# Reading an antibody interface on 4-oxalocrotonate tautomerase

The surface this antibody covers runs from the end of a strand, through a short turn and loop, onto a helix rich in charged residues. It also takes in a second helix near the C-terminus. The target is a bacterial enzyme, 4-oxalocrotonate tautomerase, and the binder is an Fv, the paired heavy and light variable domains. Every structure and outcome here is computed, and nothing comes from a binding measurement.

Target sequence: MPFVNIRIVKEVIAADPAGKKADIAKKVTAAIMDATGLSNDDVWVVFEEVNARDWYVGGTDVETLRKG

Starting antibody: VH: DVQLKQSGSSLVQPSQSLSVTCTVSGFSLTDYSVHWVRQSPGKGLEWLGVIFAGGRLLYNAAFISRLSITKDNSKSQVFFKMNSLQARDTAIYYCARESISRFFFIRIDYWGQGTSVTVSS VL: DIQVTQTPSSLSASLGGKVTITCKTSQDIENYVAWYQHKPGKGPRLLIHYTDFLEPGIPSRFSGSGSGRDYSFSISNLEPEDIATYYCLQYHDGFTFGGGTKLEIK

Predicted complex (target, then binder):
Amino acid sequence: MPFVNIRIVKEVIAADPAGKKADIAKKVTAAIMDATGLSNDDVWVVFEEVNARDWYVGGTDVETLRKG
Amino acid sequence: DVQLKQSGSSLVQPSQSLSVTCTVSGFSLTDYSVHWVRQSPGKGLEWLGVIFAGGRLLYNAAFISRLSITKDNSKSQVFFKMNSLQARDTAIYYCARESISRFFFIRIDYWGQGTSVTVSS
Amino acid sequence: DIQVTQTPSSLSASLGGKVTITCKTSQDIENYVAWYQHKPGKGPRLLIHYTDFLEPGIPSRFSGSGSGRDYSFSISNLEPEDIATYYCLQYHDGFTFGGGTKLEIK
Repeated sequence: MPFVNIRIVKEVIAADPAGKKADIAKKVTAAIMDATGLSNDDVWVVFEEVNARDWYVGGTDVETLRKG
Repeated sequence: DVQLKQSGSSLVQPSQSLSVTCTVSGFSLTDYSVHWVRQSPGKGLEWLGVIFAGGRLLYNAAFISRLSITKDNSKSQVFFKMNSLQARDTAIYYCARESISRFFFIRIDYWGQGTSVTVSS
Repeated sequence: DIQVTQTPSSLSASLGGKVTITCKTSQDIENYVAWYQHKPGKGPRLLIHYTDFLEPGIPSRFSGSGSGRDYSFSISNLEPEDIATYYCLQYHDGFTFGGGTKLEIK
């Protein structure tokens, strides 16, 4: 069964974390169903929220990159 | 140039509906979310709702029963409708753009000129 | 719903002075707070987002700070153009403006 693991910086889903995750999960599930013919229950989506200070790009965390 | 231009001022009878059109330029409604906010003499700024770039809606719970936000991406227009207006709904109504800057800053940065709405007593 | 209490509701201060406005929230908002300036006849203007990040073009005499449930906004070296109503906005869960602070300069 397809397993989708989504890591996301928490601010991207700010203001509506539960609603935004539900919407993403629904659309990702629909995309996989459309492409493969699998049923709704065959697609699993898991979110892992990450703080900007724990997200690094080229050795520098996103909180630091936001300042520059 | 980013601009949000709103339809003009309205005088509304009690219990009737308000409609405001926000026409945007300098950006696409498929890429940016649009918020509605009002300013009333008694409460200052009050957030009403948002239509996200993908079309999903989030409304202030106090208004959800009377509020409808829709858009037409091809016309670059966002439509605000509020039903059952009363005197307390007299306010200036604004549309505003939400953007996400590089590295995921969420900002409500550009605002329309405002639409003054008066509900006669 | 997240409750936002902004104090004071009005301020009177001298040119060149400093003022501080506070917003307290009913729960931890993880620094998801913005500050707006609102003048009559114009749309609100974003000054600061994510607690202390100044918008481009905003003078450094505007500043923000805070964490958890307690956030502050300050204007130093007050100028006549700073006469306005100021609002905080929490955007951690939903969107909630503070009640506003009218600033007057004597």

Numbering runs sequentially along each chain and follows no antibody scheme. Antibody residues are marked heavy or light, and unmarked residues belong to the target. Each variant is built on, and compared with, the best design so far, called the reference.

## The heavy loops and the contact at A15

What happens with heavy G54M + light G94N? The heavy glycine, in CDR-H2, has no steady contact, while the light one, in CDR-L3, hydrogen-bonds to A15 backbone to backbone. The predicted effect is negative, and no reliable pose emerges. Glycine permits backbone shapes that other residues resist, which either loop may need.

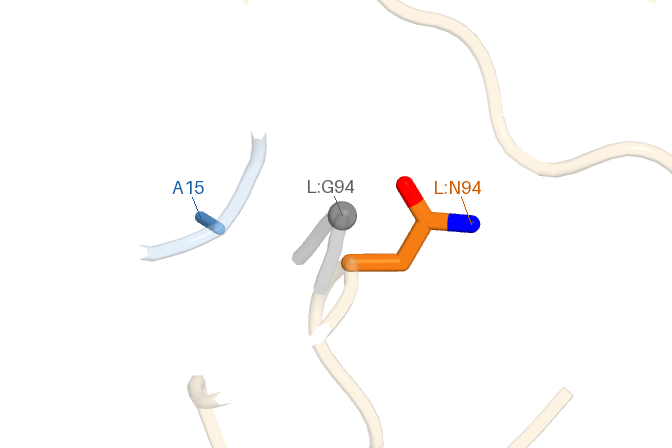
Light G94N beside A15, with the old side chain in gray, the new one in orange and target residues in blue. Only one of the repeated predictions is pictured each time, with dashes for its possible hydrogen bonds; the text goes by what most predictions agree on, which may be fewer bonds.

How does heavy L58F + F104I fare? Heavy L58 rests against D16, and heavy F104, in CDR-H3, lies on V9, V12 and V62. Predicted binding is improved, making this the reference. Heavy F58 keeps the D16 contact, while heavy I104 only grazes R66 and heavy F105 shifts from R66 to E11 and V12. The broader ring at heavy 58 may help, but these contacts do not readily explain the gain.

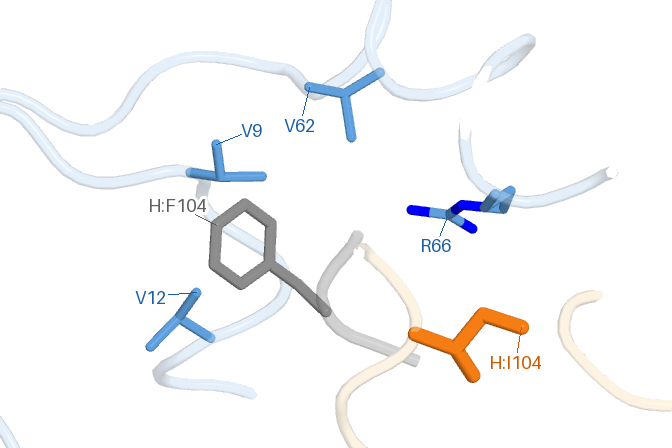
Heavy F104I with V9, V12, V62 and R66.

What about heavy F52Y + R56L + light H92Y? Heavy F52 leans on K20, heavy R56 forms salt bridges with D16 and D23, and light H92 shares a backbone hydrogen bond with A15. The variant is far inferior by the score and has no dependable pose. Removing salt bridges could be costly in this setting, though the combination hides the cause.

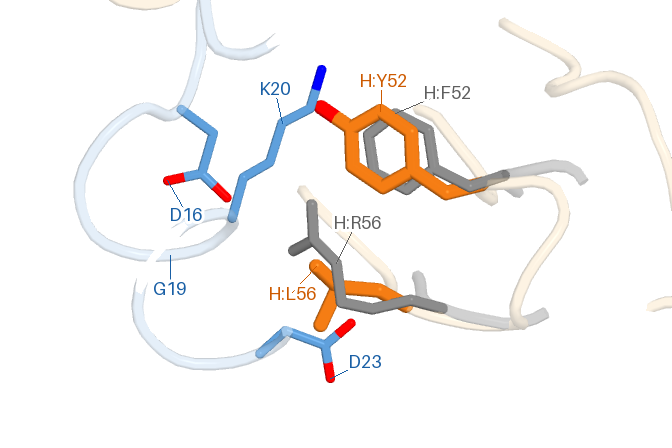
Heavy R56L and F52Y with D16, G19, K20 and D23.

And heavy S33D + F52Y + F103W? Heavy S33, in CDR-H1, has no regular partner, heavy F52 touches K20, and heavy F103 covers V62, L65 and R66. The set is predicted to improve binding and is carried forward. Heavy Y52 adds a hydrogen bond to D16, heavy W103 adds one to the L65 backbone, and heavy D33 makes no lasting contact. Both rings plausibly benefit from gaining a hydrogen-bond donor while keeping their packing.

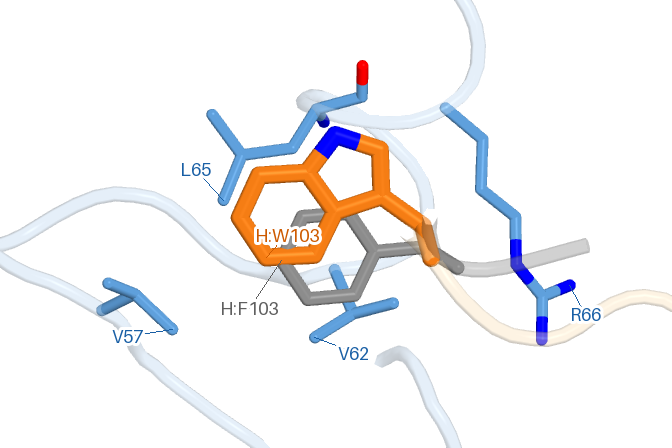
Heavy F103W with V57, V62, L65 and R66.

## The two helices and the light chain

What does heavy R56Y + light F53N do? The arginine pairs with D16 and D23 and touches G19, while light F53, in CDR-L2, lies against R66 and K67. Predicted binding is reduced. Heavy Y56 settles on A22, D23 and K26, with a backbone hydrogen bond to D23, and light N53 bonds to the R66 backbone. These gains may not repay the loss of the arginine's salt bridges, the light-chain ring and the light H92 bond to A15.

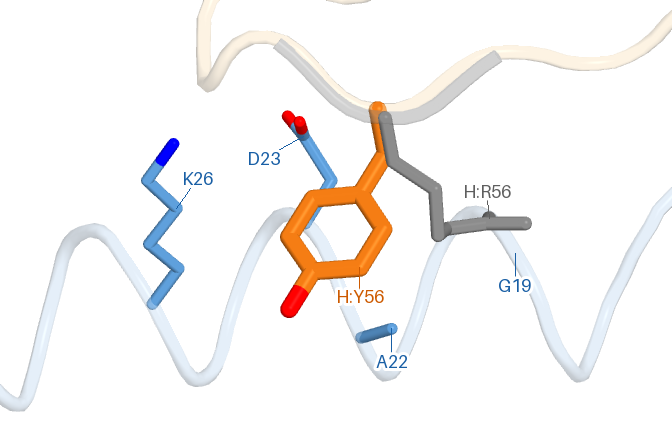
Heavy R56Y with G19, A22, D23 and K26, the old binder overlaid on the new pose.

How does the interface respond to light Y91S + F95I? Both sit in CDR-L3, where light Y91 bonds to the A15 backbone and light F95 presses on that alanine. The predicted effect is strongly negative, with no trustworthy pose. Serine can make the same backbone bond in principle, so the missing rings may matter for supporting the loop.

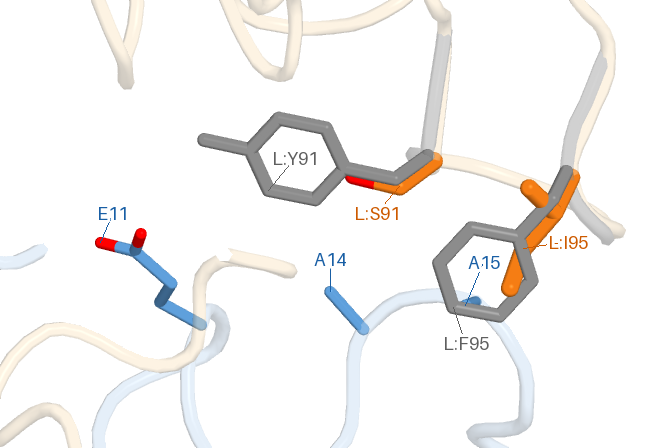
Light Y91S and F95I with E11, A14 and A15, the variant overlaid on the earlier pose.

Where does light Y32H + H92P lead? Light Y32, in CDR-L1, contacts K10, E11 and A14 and hydrogen-bonds to the E11 backbone, while light H92 bonds to A15. The pair is predicted to impair binding severely, and the pose becomes uncertain. Histidine has a shorter reach than tyrosine, and proline restricts the backbone, so either could disturb the fit.

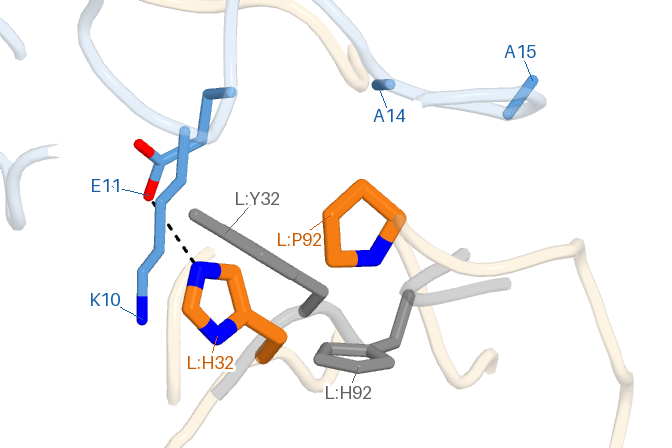
Light Y32H and H92P with K10, E11, A14 and A15.

What comes of heavy R56L + I104F? Heavy R56 still pairs with D16 and D23, and heavy I104 now touches V12. Predicted binding is greatly improved, and this becomes the reference. The restored heavy F104 spans V9, V12, W55 and V62 and makes a backbone hydrogen bond to R66. Heavy L56 lies along A22, D23 and K26, its backbone bonding to D23. Heavy T30 gains a backbone bond to K27, and heavy D33 pairs with K20, though it also nears the like-charged D23. Light E30 loses its salt bridge to K10, and light H92 its bond to A15.

A better-filled hydrophobic patch and a close fit along the helix probably outweigh the lost salt bridges. Heavy R56L also appeared in a much poorer variant, so its value seems to depend on its neighbors.

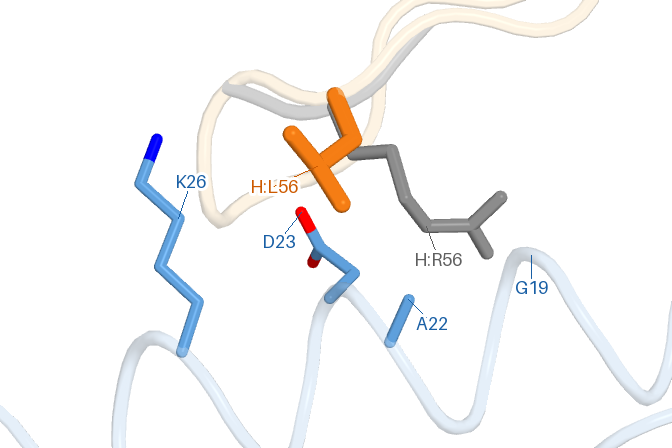
Heavy R56L with G19, A22, D23 and K26, the old binder overlaid on the new pose.

## CDR-H2 and the surface around D23

What is the effect of heavy G54Y + L56K? The backbone of heavy G54 now bonds to D23 and K26, and heavy L56 covers A22, D23 and K26. By the score this variant is far inferior, and it cannot be placed reliably. A ring may crowd the close backbone approach, and lysine would bring positive charge near K26.

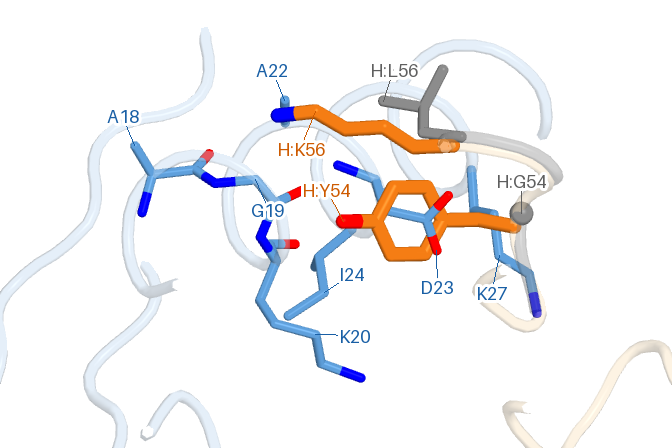
Heavy L56K and G54Y with the target stretch including G19, K20, A22, D23 and K27, the variant overlaid on the earlier pose.

What follows from heavy Y52E + light G94Y? Heavy Y52 hydrogen-bonds to D16 and spreads over G19, K20 and D23, while light G94 bonds to A15. Predicted binding is sharply reduced, with no settled pose. Glutamate would put negative charge near two aspartates, and light 94 again loses its glycine, so both are suspects.

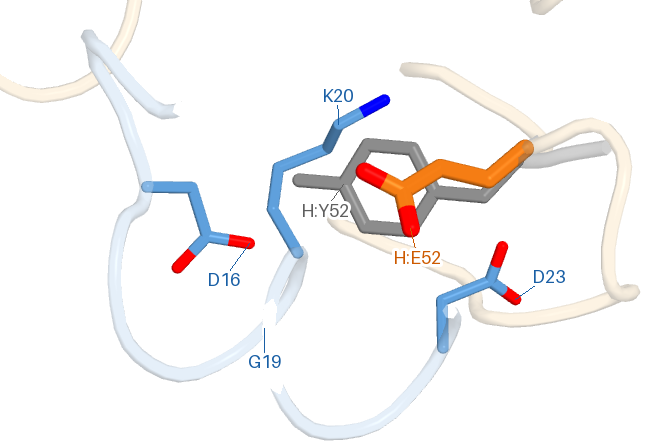
Heavy Y52E with D16, G19, K20 and D23, the variant overlaid on the earlier pose.

How about heavy Y52K + L56Y? The existing tyrosine and leucine together cover the surface from D16 to K26. The predicted effect is strongly negative, and no convincing pose is found. Lysine might pair with an aspartate, but it lacks a flat packing face and would sit near K20. Tyrosine at heavy 56 has now featured in two inferior variants, though never alone.

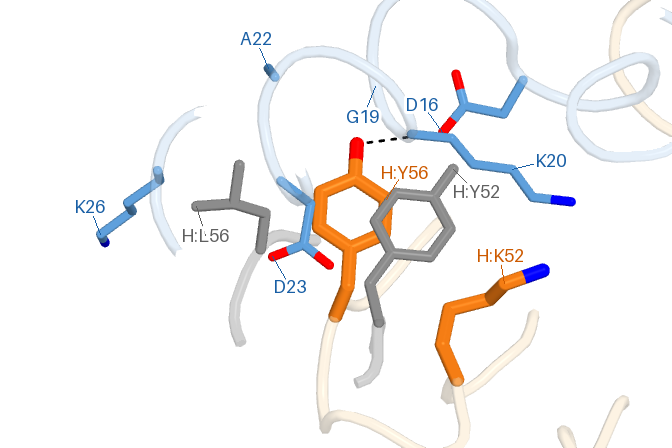
Heavy Y52K and L56Y with D16, G19, K20, A22, D23 and K26.

What changes with heavy D33Y + G54D + I106M? Heavy D33 pairs with K20 but lies near D23, heavy G54 bonds to D23 and K26, and heavy I106 touches V12. Together they are predicted to impair binding greatly. Heavy Y33 rests on K20, heavy D54 forms a salt bridge with K27, and heavy M106 only brushes E11, A14 and A15. Light E30 regains K10, but heavy 54, 55 and 56 all lose their backbone bonds to D23. The new charge pairs apparently cannot replace that close fit.

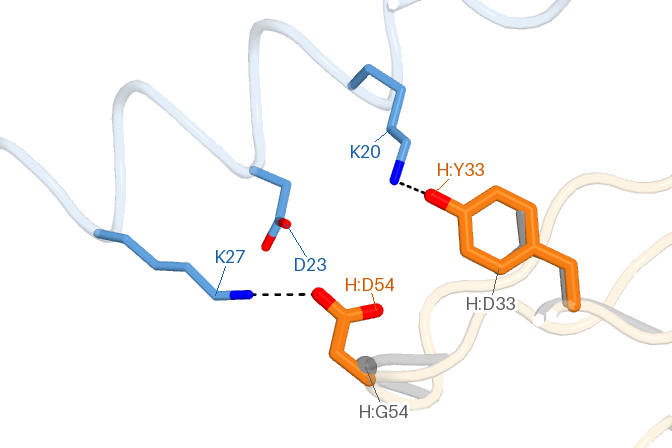
Heavy G54D and D33Y with K20, D23 and K27, the old binder overlaid on the new pose.

What does heavy G54Y + G55S bring? Both glycines bond to D23 through their backbones, and heavy G54 also reaches K26. Predicted binding is much reduced, leaving no credible pose. Methionine, aspartate and tyrosine at heavy 54 have all accompanied losses, which suggests that this turn needs glycine's flexibility or small size.

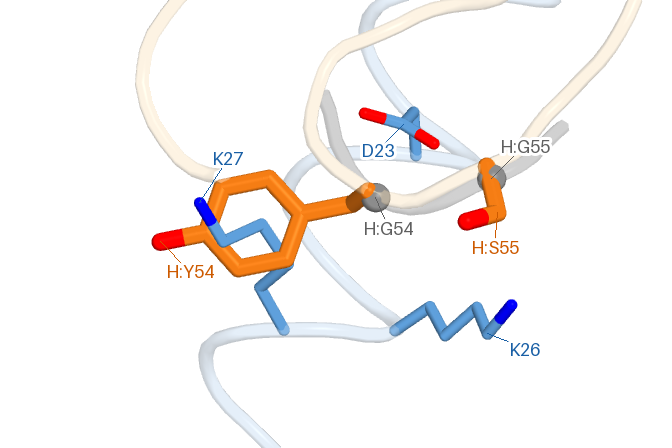
Heavy G54Y and G55S with D23, K26 and K27, the variant overlaid on the earlier pose.

## The aromatic residues around A15 and R66

How does heavy Y52S + light Y50T + Y91P turn out? Heavy Y52 and light Y50 hydrogen-bond to D16 and E11, respectively, while light Y91 touches A14 and bonds to the A15 backbone. The result is far inferior by the score, with no firm pose. Serine and threonine keep a hydroxyl but probably lack the reach, and proline may distort CDR-L3.

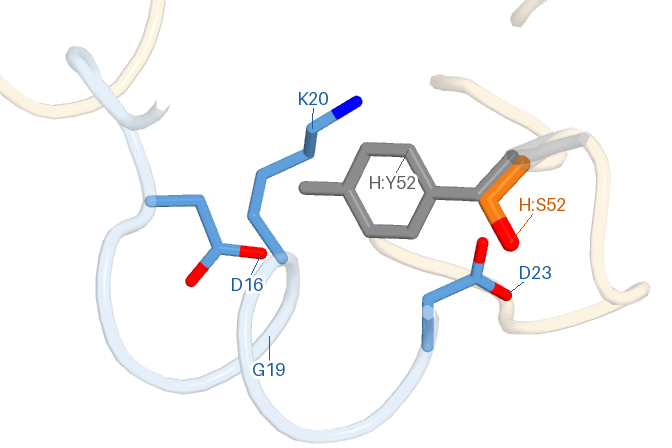
Heavy Y52S with D16, G19, K20 and D23, the variant overlaid on the earlier pose.

What happens with heavy F58Y + light F53R + H92Y? Heavy F58 lies on D16, light F53 lies on R66, and light H92 now only skims A15. The predicted effect is markedly negative. Both tyrosines make much the same contacts as their predecessors, and light R53 bonds to the R66 backbone. However, heavy F104 loses its bond to R66, light Y50 its bond to E11, and light Y91 its contact with A14. An arginine beside R66 and K67 may unsettle the interface through repulsion.

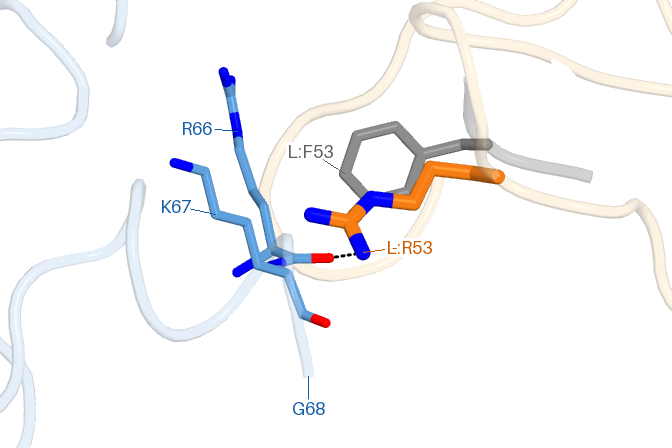
Light F53R with R66, K67 and G68.

And what of light H92Y + F95Y? Light H92 skims A15, and light F95 sits against it. The pair is predicted to improve binding and becomes the reference. The tyrosines meet A15 much as before, while heavy E98 replaces heavy D33 as the partner of K20, and heavy I106 gains A14. A small repositioning may be responsible, since the local contacts explain little. Light H92Y also appeared in two much poorer variants, so it cannot be credited alone.

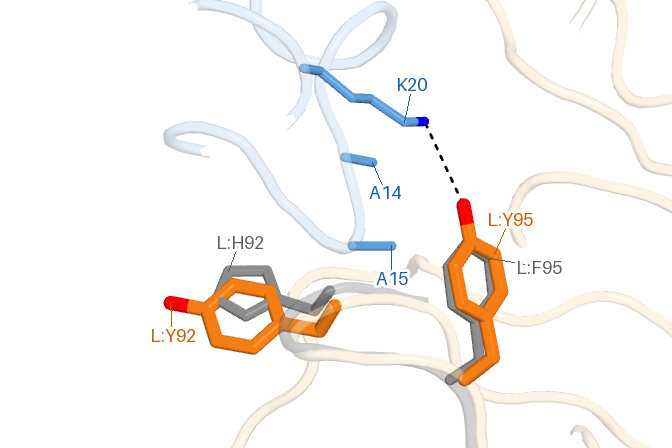
Light F95Y and H92Y with A14, A15 and K20.

## The whole interface

The best design overall carries heavy S33D + F52Y + R56L + L58F + F103W and light H92Y + F95Y. It is far superior to the start by the score, and its interface is predicted with confidence.

Final antibody: VH: DVQLKQSGSSLVQPSQSLSVTCTVSGFSLTDYDVHWVRQSPGKGLEWLGVIYAGGLLFYNAAFISRLSITKDNSKSQVFFKMNSLQARDTAIYYCARESISRWFFIRIDYWGQGTSVTVSS VL: DIQVTQTPSSLSASLGGKVTITCKTSQDIENYVAWYQHKPGKGPRLLIHYTDFLEPGIPSRFSGSGSGRDYSFSISNLEPEDIATYYCLQYYDGYTFGGGTKLEIK

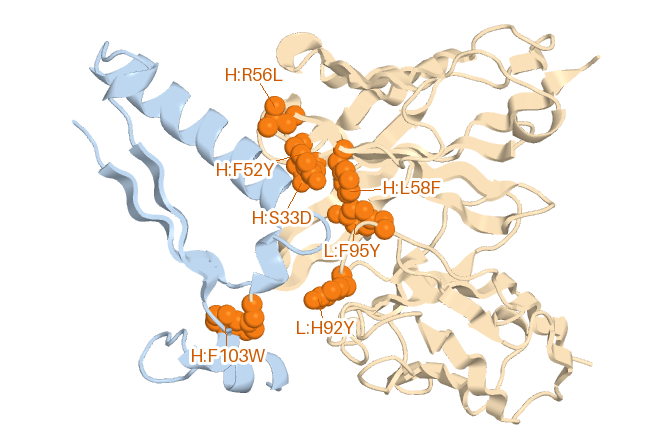
The final complex, with the target in pale blue, the binder in pale orange and side chains that differ from the start as orange spheres.

Because substitutions came in groups, preferences at single positions remain inferences. On the hydrophobic surface from V9 and V12 to W55, V57, V62 and L65, the predictions favor large aromatics: tryptophan at heavy 103 and phenylalanine at heavy 104. Along the D23 helix, they favor glycines at heavy 54 and 55 and leucine at heavy 56, an arrangement that lets the backbone make the hydrogen bonds. Tyrosine at heavy 52 supplies both packing and a bond to D16, with phenylalanine at heavy 58 alongside and an acidic partner for K20 nearby.

In the light chain, the favored pattern is tyrosines at 32 and 50 around E11, rings at 91 and 95 around A14 and A15, glycine at 94, and phenylalanine at 53 against R66. The predictions argue against replacing those glycines, putting proline in CDR-L3, placing a small or charged residue at heavy 52, or adding positive charge beside R66. On this charged surface, they tend to favor close packing and backbone hydrogen bonds over extra salt bridges.